# Mutating an antibody Fv against a Bradyrhizobium DUF4189 protein

The target was a DUF4189 domain-containing protein from Bradyrhizobium sp.

Target sequence (residues written without a prefix): MKRIFAIAVLALFGSNGAFAKEITVKSWCPMTKASGIGKGATLEVARELAIKKCLANGGLSSCCPKFTRQI

Starting Fv (heavy chain H: and light chain L:, each numbered sequentially): VH: QVQLVQSGAEVKKPGASVKVSCKASGYTFTDDDMNWVRQAPGQGLEWIGVIVPLLGTTWLDQKFKDRVTITVDKSTSTAYMELSSLRSEDTAVYYCARQDLEHDVFDYWGQGTLVTVSS VL: EIVLTQSPATLSLSPGERATLSCRASESLLFEGIIFLNWFQQKPGQPPKLLIHAASTLASGVPSRFSGSGSGTDFTLTISSLEPEDFAVYFCQQSLIVPFTFGGGTKVEIK

Computed backbone of the complex, before any changes:
Amino acid sequence: MKRIFAIAVLALFGSNGAFAKEITVKSWCPMTKASGIGKGATLEVARELAIKKCLANGGLSSCCPKFTRQI
Amino acid sequence: QVQLVQSGAEVKKPGASVKVSCKASGYTFTDDDMNWVRQAPGQGLEWIGVIVPLLGTTWLDQKFKDRVTITVDKSTSTAYMELSSLRSEDTAVYYCARQDLEHDVFDYWGQGTLVTVSS
Amino acid sequence: EIVLTQSPATLSLSPGERATLSCRASESLLFEGIIFLNWFQQKPGQPPKLLIHAASTLASGVPSRFSGSGSGTDFTLTISSLEPEDFAVYFCQQSLIVPFTFGGGTKVEIK
Repeated sequence: MKRIFAIAVLALFGSNGAFAKEITVKSWCPMTKASGIGKGATLEVARELAIKKCLANGGLSSCCPKFTRQI
Repeated sequence: QVQLVQSGAEVKKPGASVKVSCKASGYTFTDDDMNWVRQAPGQGLEWIGVIVPLLGTTWLDQKFKDRVTITVDKSTSTAYMELSSLRSEDTAVYYCARQDLEHDVFDYWGQGTLVTVSS
Repeated sequence: EIVLTQSPATLSLSPGERATLSCRASESLLFEGIIFLNWFQQKPGQPPKLLIHAASTLASGVPSRFSGSGSGTDFTLTISSLEPEDFAVYFCQQSLIVPFTFGGGTKVEIK
């Protein structure tokens, strides 16, 4: 079973007006020219969503995780 | 230990179809992409296509796209390549090759499957 | 699609000699600081074996007599001192963009 990130931990920190700016990550696949955008409260959540979008848009496992950048 | 074991040799007539299997072991099947490459006798290497096993999405070389279907069975960690409307020019050894996530390289190859198309 | 041109087609040498194999790409293989050029060795009846990735990085277990170099479009595989097991066919391959493509190969044969 893959690791499950605890979104509940993020909710515990989000009540104090320090809602982190929504973090946005782009994942890119040069091999197929696919990309994806992920947004979340943490870099890790945003990154995972971006990769999943990249894959769904026709990216490869050999590129989408490798080429990510916070934007 | 990563291992890719392919199905046995096939002899086919023109116009038939062939389906080659590639059973993977020693790694998480859905983590890495699977490529198909062929080599006609005495010739170079020709890429056919790639599948993302997690999603079943594929990219096929245009010269094959109307005749090739690449699929996976995640429950058996097996990739398949089916080539239809066979011609004598399709006589080749067909390889599966893992493209690993870390280095983007074809690091492990199956042993190859000879497909002979003869009238 | 990206065309890879290997030269020479055949290289006839003796054990102990230095082999220099060329691969030229029709487009740059550099993306985000990574060079998507790989080298494979193939012996009769065997699948290709990865030797070098990213133009110059030796794959695990590959002897140090193998080295790769190059930038952009021009790449070289060097075998510093040929051993009997090095007489084989060598292919370059680009993994930058689909369709992935291979060079035509260089056969290194015993003189």

All structures and mutation effects described here came from computational prediction, and none was measured.

Mutant 1. Changing S to Q at position L:95 and V to H at position L:98 was predicted to destabilize the complex severely relative to the starting design, the first reference. In CDR-L3, L:S95 had only grazed target M31, whereas L:V98 had formed a backbone-to-backbone hydrogen bond with M31 and rested against T32. The mutant could not be placed reliably on the target, and neither mutation could be blamed individually.

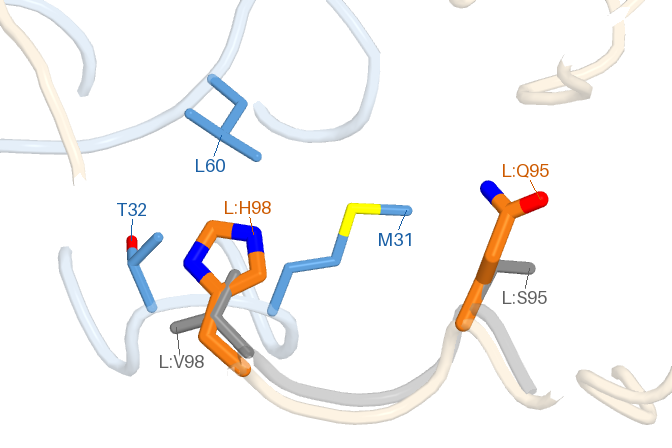
S to Q at L:95 and V to H at L:98, overlaid on the reference pose near M31, T32 and L60, with old side chains gray, new ones orange and target residues blue. Here and below, any dashes link polar atoms that lie close in one sampled model; some don't hold up in repeat predictions, and the text doesn't count them.

Mutant 2. Q to M at position H:99 left predicted stability essentially unchanged, so the reference stayed. This CDR-H3 residue lay against target S62 with either side chain, suggesting that the amide was dispensable here. Elsewhere, L:E32 lost its salt bridge to R69 and L:I34 lost contact with K66, without an evident net cost.

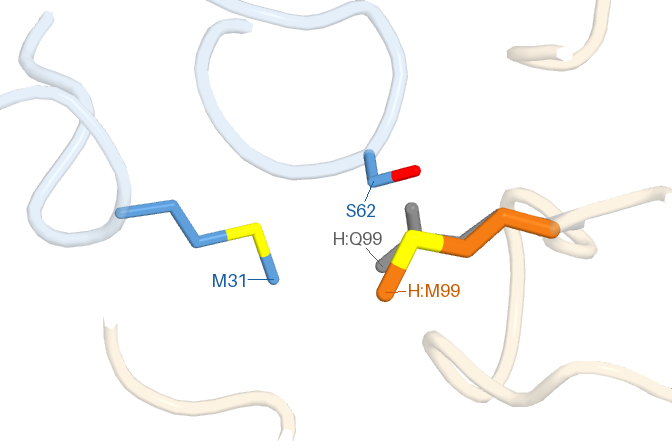
Q to M at H:99, with target M31 and S62.

Mutant 3. Together, P to A at position H:53 and F to H at position L:31 were predicted to stabilize the complex, and this mutant became the reference. H:53, in CDR-H2, had no consistent contact with the target before or after. In CDR-L1, L:F31 had packed against W28, P30 and F67. Histidine kept the P30 and F67 contacts and hydrogen-bonded to W28. A flat ring with polar nitrogens can both pack and bond, which may explain the gain, although an indirect contribution from H:A53 could not be excluded.

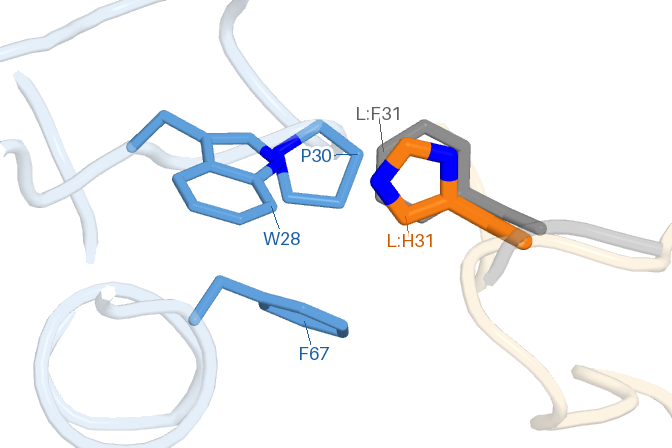
F to H at L:31, with target W28, P30 and F67.

Mutant 4. L to I at position H:55 was predicted to destabilize the complex and was discarded. Both versions of this CDR-H2 residue touched L55 on a target helix, so the contacts did not explain the loss. Isoleucine branches closer to the backbone than leucine and may have fitted less comfortably.

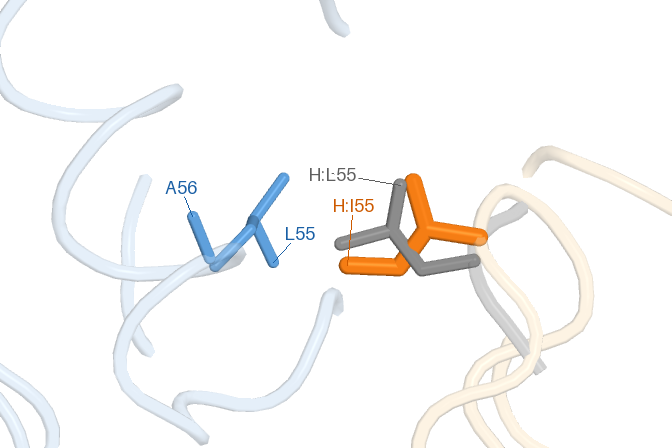
L to I at H:55, with target L55 and A56.

Mutant 5. Pairing Q to V at position H:99 with S to P at position L:95 made little difference to predicted stability, and neither was kept. In the reference, H:Q99 had touched and hydrogen-bonded to S62, but the shorter valine made no lasting contact. L:P95 skimmed M31, as serine had. In CDR-H3, H:L101 lost P65, H:E102 lost its backbone bond to K66 and H:D104 lost M31, while L:F100 gained contact with L60. These contacts may have been individually minor, or the changes may have offset one another.

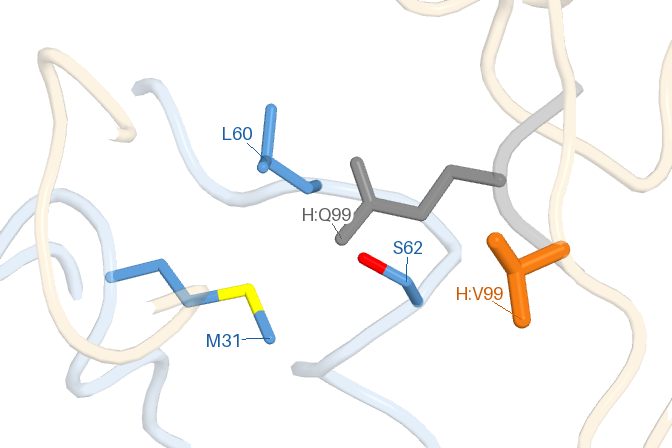
Q to V at H:99, with target M31, L60 and S62.

Mutant 6. The combination of L to V at position H:54 and H to T at position L:31 was predicted to destabilize the complex and was dropped. H:54 remained peripheral, brushing target L55 and now also S61. Threonine at L:31 gave up the W28 hydrogen bond and the packing on P30 and F67. Its neighbor L:E32 lost W28 and the R69 salt bridge, and H:D104 lost K66. Removal of the ring seemed the likelier cause, though the mutations were not tested separately.

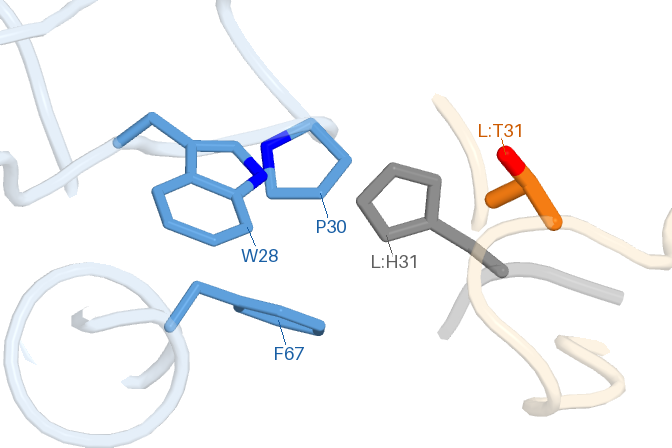
H to T at L:31, with target W28, P30 and F67.

Mutant 7. On its own, V to P at position L:98 was predicted to destabilize the complex greatly, leaving the reference in place. Valine had packed on T32 and made a backbone hydrogen bond to M31, and no dependable binding pose emerged with proline. Proline lacks a backbone NH and restricts loop geometry, either of which could have disrupted that pairing.

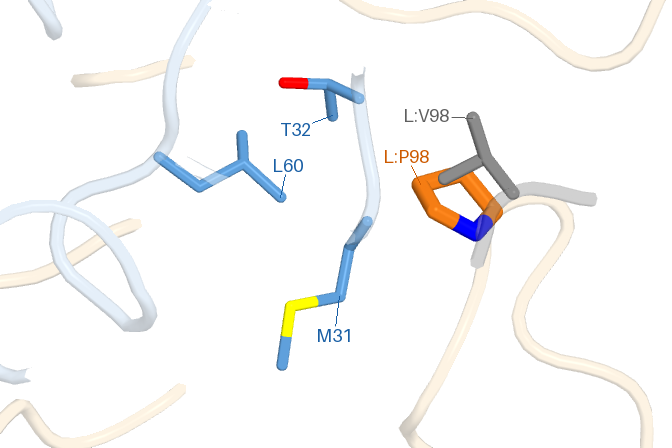
V to P at L:98, with target M31, T32 and L60.

Mutant 8. D to S at position H:33 was predicted to cause a large destabilization and was rejected. This CDR-H1 aspartate had sat against L60 and S61 and hydrogen-bonded to the backbones and side chains of S61 and S62. The mutant had no trustworthy pose. A carboxylate can accept hydrogen bonds from several donors in a loop at once, an arrangement that a short, neutral serine probably could not reproduce.

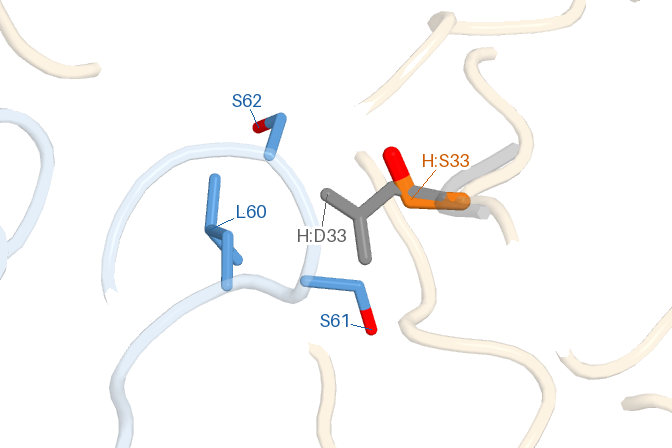
D to S at H:33, overlaid on the reference pose beside target L60, S61 and S62.

Mutant 9. F to Y at position L:36 was predicted to destabilize the complex and was not retained. The phenylalanine, in CDR-L1, had packed against M31 and F67, but tyrosine made only glancing contact with them. H:D104 gained S62, while L:H31 lost its W28 hydrogen bond and L:E32 lost both W28 and the R69 salt bridge. The added hydroxyl may have been hard to accommodate beside this nonpolar patch, shifting the loop.

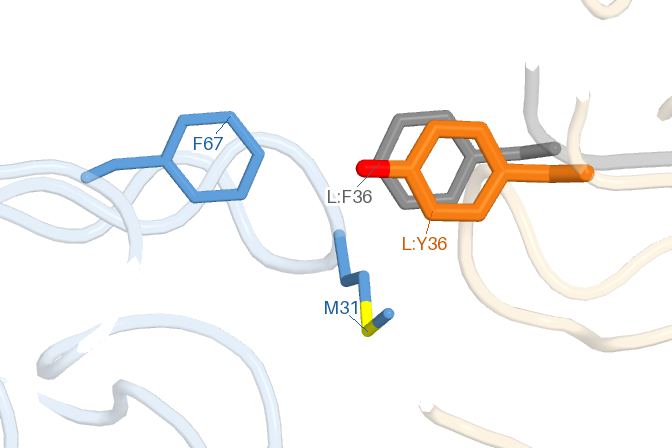
F to Y at L:36, with target M31 and F67.

Mutant 10. D to M at position H:104 was predicted to stabilize the complex, giving a new reference. The CDR-H3 aspartate had touched M31 and K66, but its salt bridge to K66 in the starting design was already absent. Methionine kept both contacts and added S62 and F67. A flexible, nonpolar chain probably suited the surroundings of M31 and F67 better than a charge did. The gain came despite lost hydrogen bonds from H:D33 to the S61 side chain and from H:Q99 to S62.

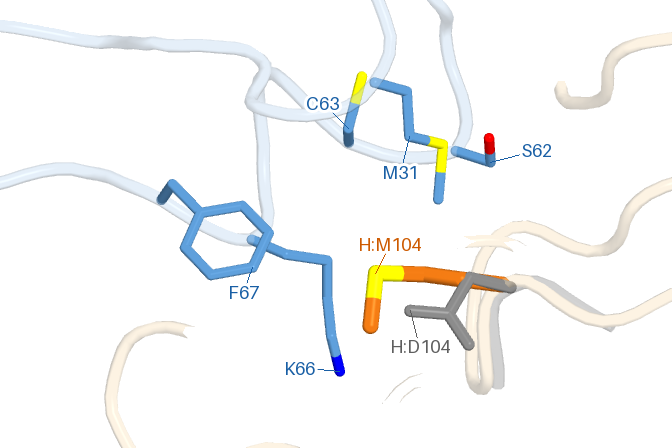
D to M at H:104, with target M31, S62, C63, K66 and F67.

Mutant 11. Predicted stability hardly moved with L to V at position L:96, and the reference was kept. The CDR-L3 leucine had made a backbone hydrogen bond with M31, whereas valine only brushed P30 and M31. L:H31 lost its F67 contact and W28 bond, but L:E32 now bonded to W28 and H:Q99 regained its bond to S62. The new bonds may have compensated for the losses.

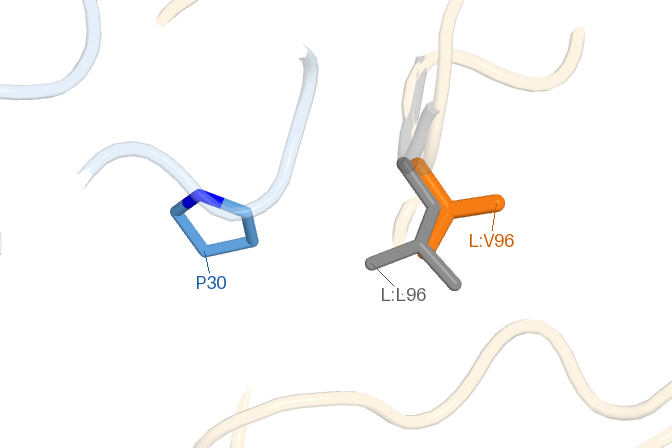
L to V at L:96, with target P30.

Mutant 12. V to A at position L:98 was predicted to destabilize the complex and was set aside. The backbone bond to M31 survived, but the packing on T32 disappeared. L:I97 also lost K33, while L:L96 gained P30 and L:F100 gained L60. This suggested that the side chain at L:98 mattered in addition to its backbone, and that a methyl group was too small.

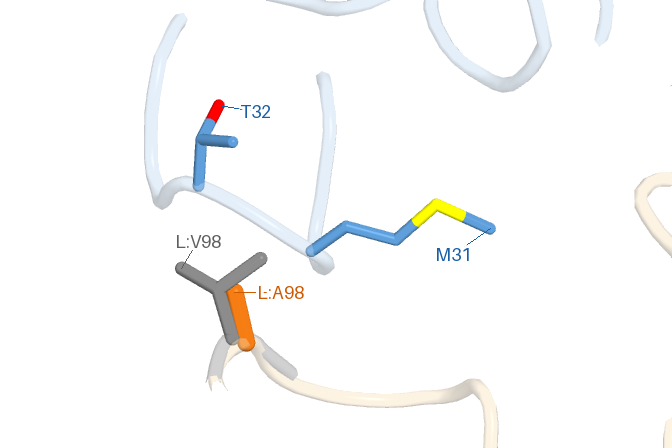
V to A at L:98, with target M31 and T32.

Mutant 13. V to I at position L:98 was predicted to stabilize the complex and was carried into the reference. Isoleucine preserved the M31 backbone bond and the T32 contact, and also packed against M31. Its extra carbon apparently filled space that valine left open, consistent with the loss seen for alanine. Size alone seemed unlikely to suffice, since the bulkier, polar histidine had been part of strongly destabilized mutant 1.

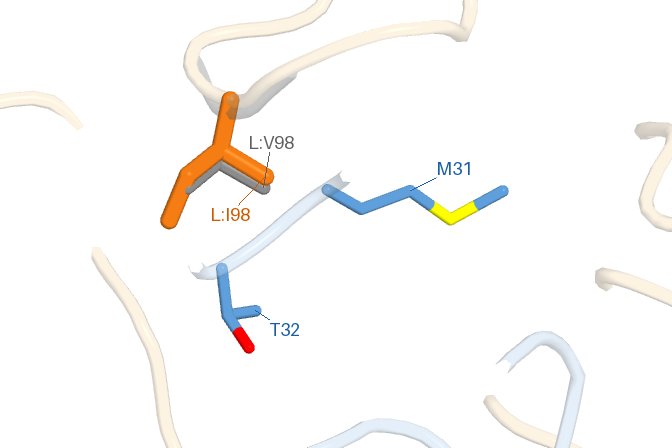
V to I at L:98, with target M31 and T32.

Mutant 14. Q to M at position H:99, applied to this later reference, was predicted to destabilize the complex and was not adopted. Methionine kept glutamine's contact with S62 and additionally reached M31, so no lost contact accounted for the result. The same mutation had been neutral in mutant 2. Crowding near M31, against which H:M104 and L:I98 now packed, was one possible reason for the difference.

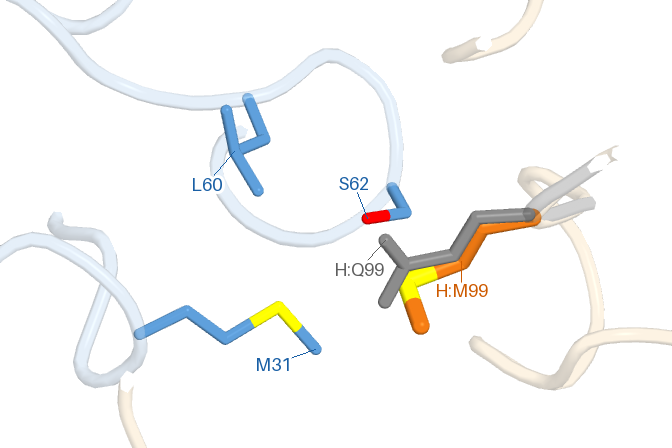
Q to M at H:99, with target M31, L60 and S62.

Mutant 15. D to S at position H:33 was again predicted to destabilize the complex sharply, and aspartate stayed. It had still been packing on L60 and S61 and bonding to the S61 and S62 backbones and the S62 side chain. With serine, the pose was once more uncertain. The gains elsewhere apparently could not replace this anchor.

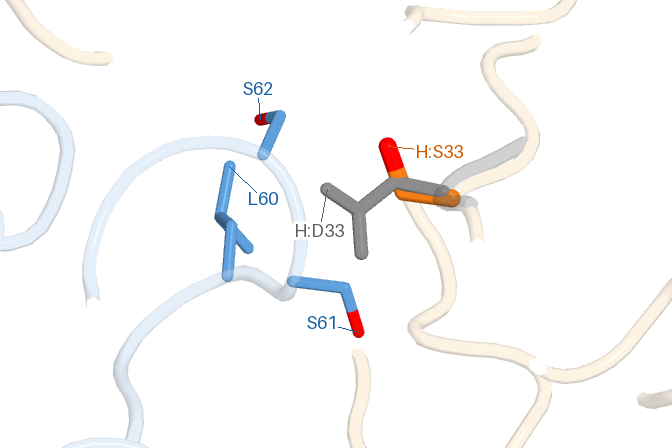
D to S at H:33, overlaid on the reference pose near target L60, S61 and S62.

Mutant 16. S to F at position L:95 was predicted to be roughly neutral and was not kept. Even the large ring only grazed M31, as serine had, suggesting that this side chain contributed little to the interface.

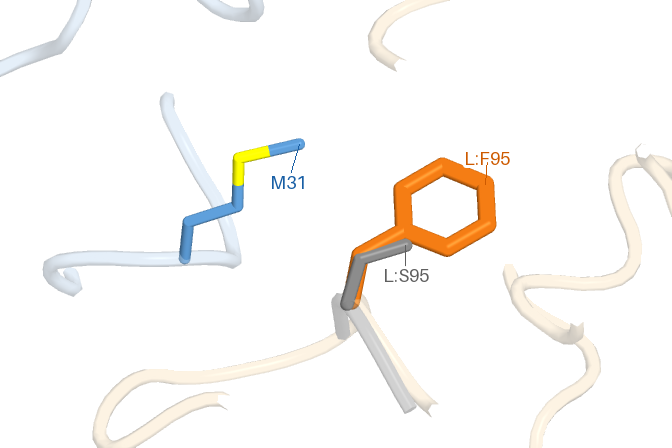
S to F at L:95, with target M31.

The best design overall was mutant 13, which differed from the start by H:A53, H:M104, L:H31 and L:I98. It was predicted to form a much more stable complex than the starting Fv, with a confidently modelled interface.

Final sequence: VH: QVQLVQSGAEVKKPGASVKVSCKASGYTFTDDDMNWVRQAPGQGLEWIGVIVALLGTTWLDQKFKDRVTITVDKSTSTAYMELSSLRSEDTAVYYCARQDLEHMVFDYWGQGTLVTVSS VL: EIVLTQSPATLSLSPGERATLSCRASESLLHEGIIFLNWFQQKPGQPPKLLIHAASTLASGVPSRFSGSGSGTDFTLTISSLEPEDFAVYFCQQSLIIPFTFGGGTKVEIK

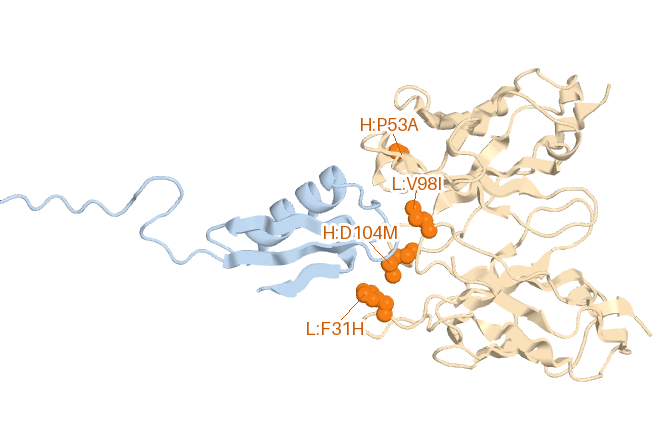
The final complex, with the target pale blue, the binder pale orange and side chains that differ from the start as orange spheres.

The predictions favored a polar anchor for the target's L60–S62 loop and close nonpolar packing around M31 and F67. The anchor was the carboxylate of H:D33, flanked by H:V50 and H:V52 on L60 and H:W59 on G58 and T32. The nonpolar patch was best served by methionine at H:104, phenylalanine at L:36 and isoleucine at L:98, whose backbone also paired with M31. Beside W28 and P30, a ring able to hydrogen-bond appeared to suit L:31, although histidine was only tested alongside other mutations. Leucine was preferred to isoleucine at H:55, while L:95 and L:96 allowed some variation.

The predictions argued against serine at H:33, proline or alanine at L:98, tyrosine at L:36 and probably threonine at L:31. Methionine at H:99 was tolerated in the starting design but disfavored in the final one, so a mutation's predicted effect held only for the background in which it was tried.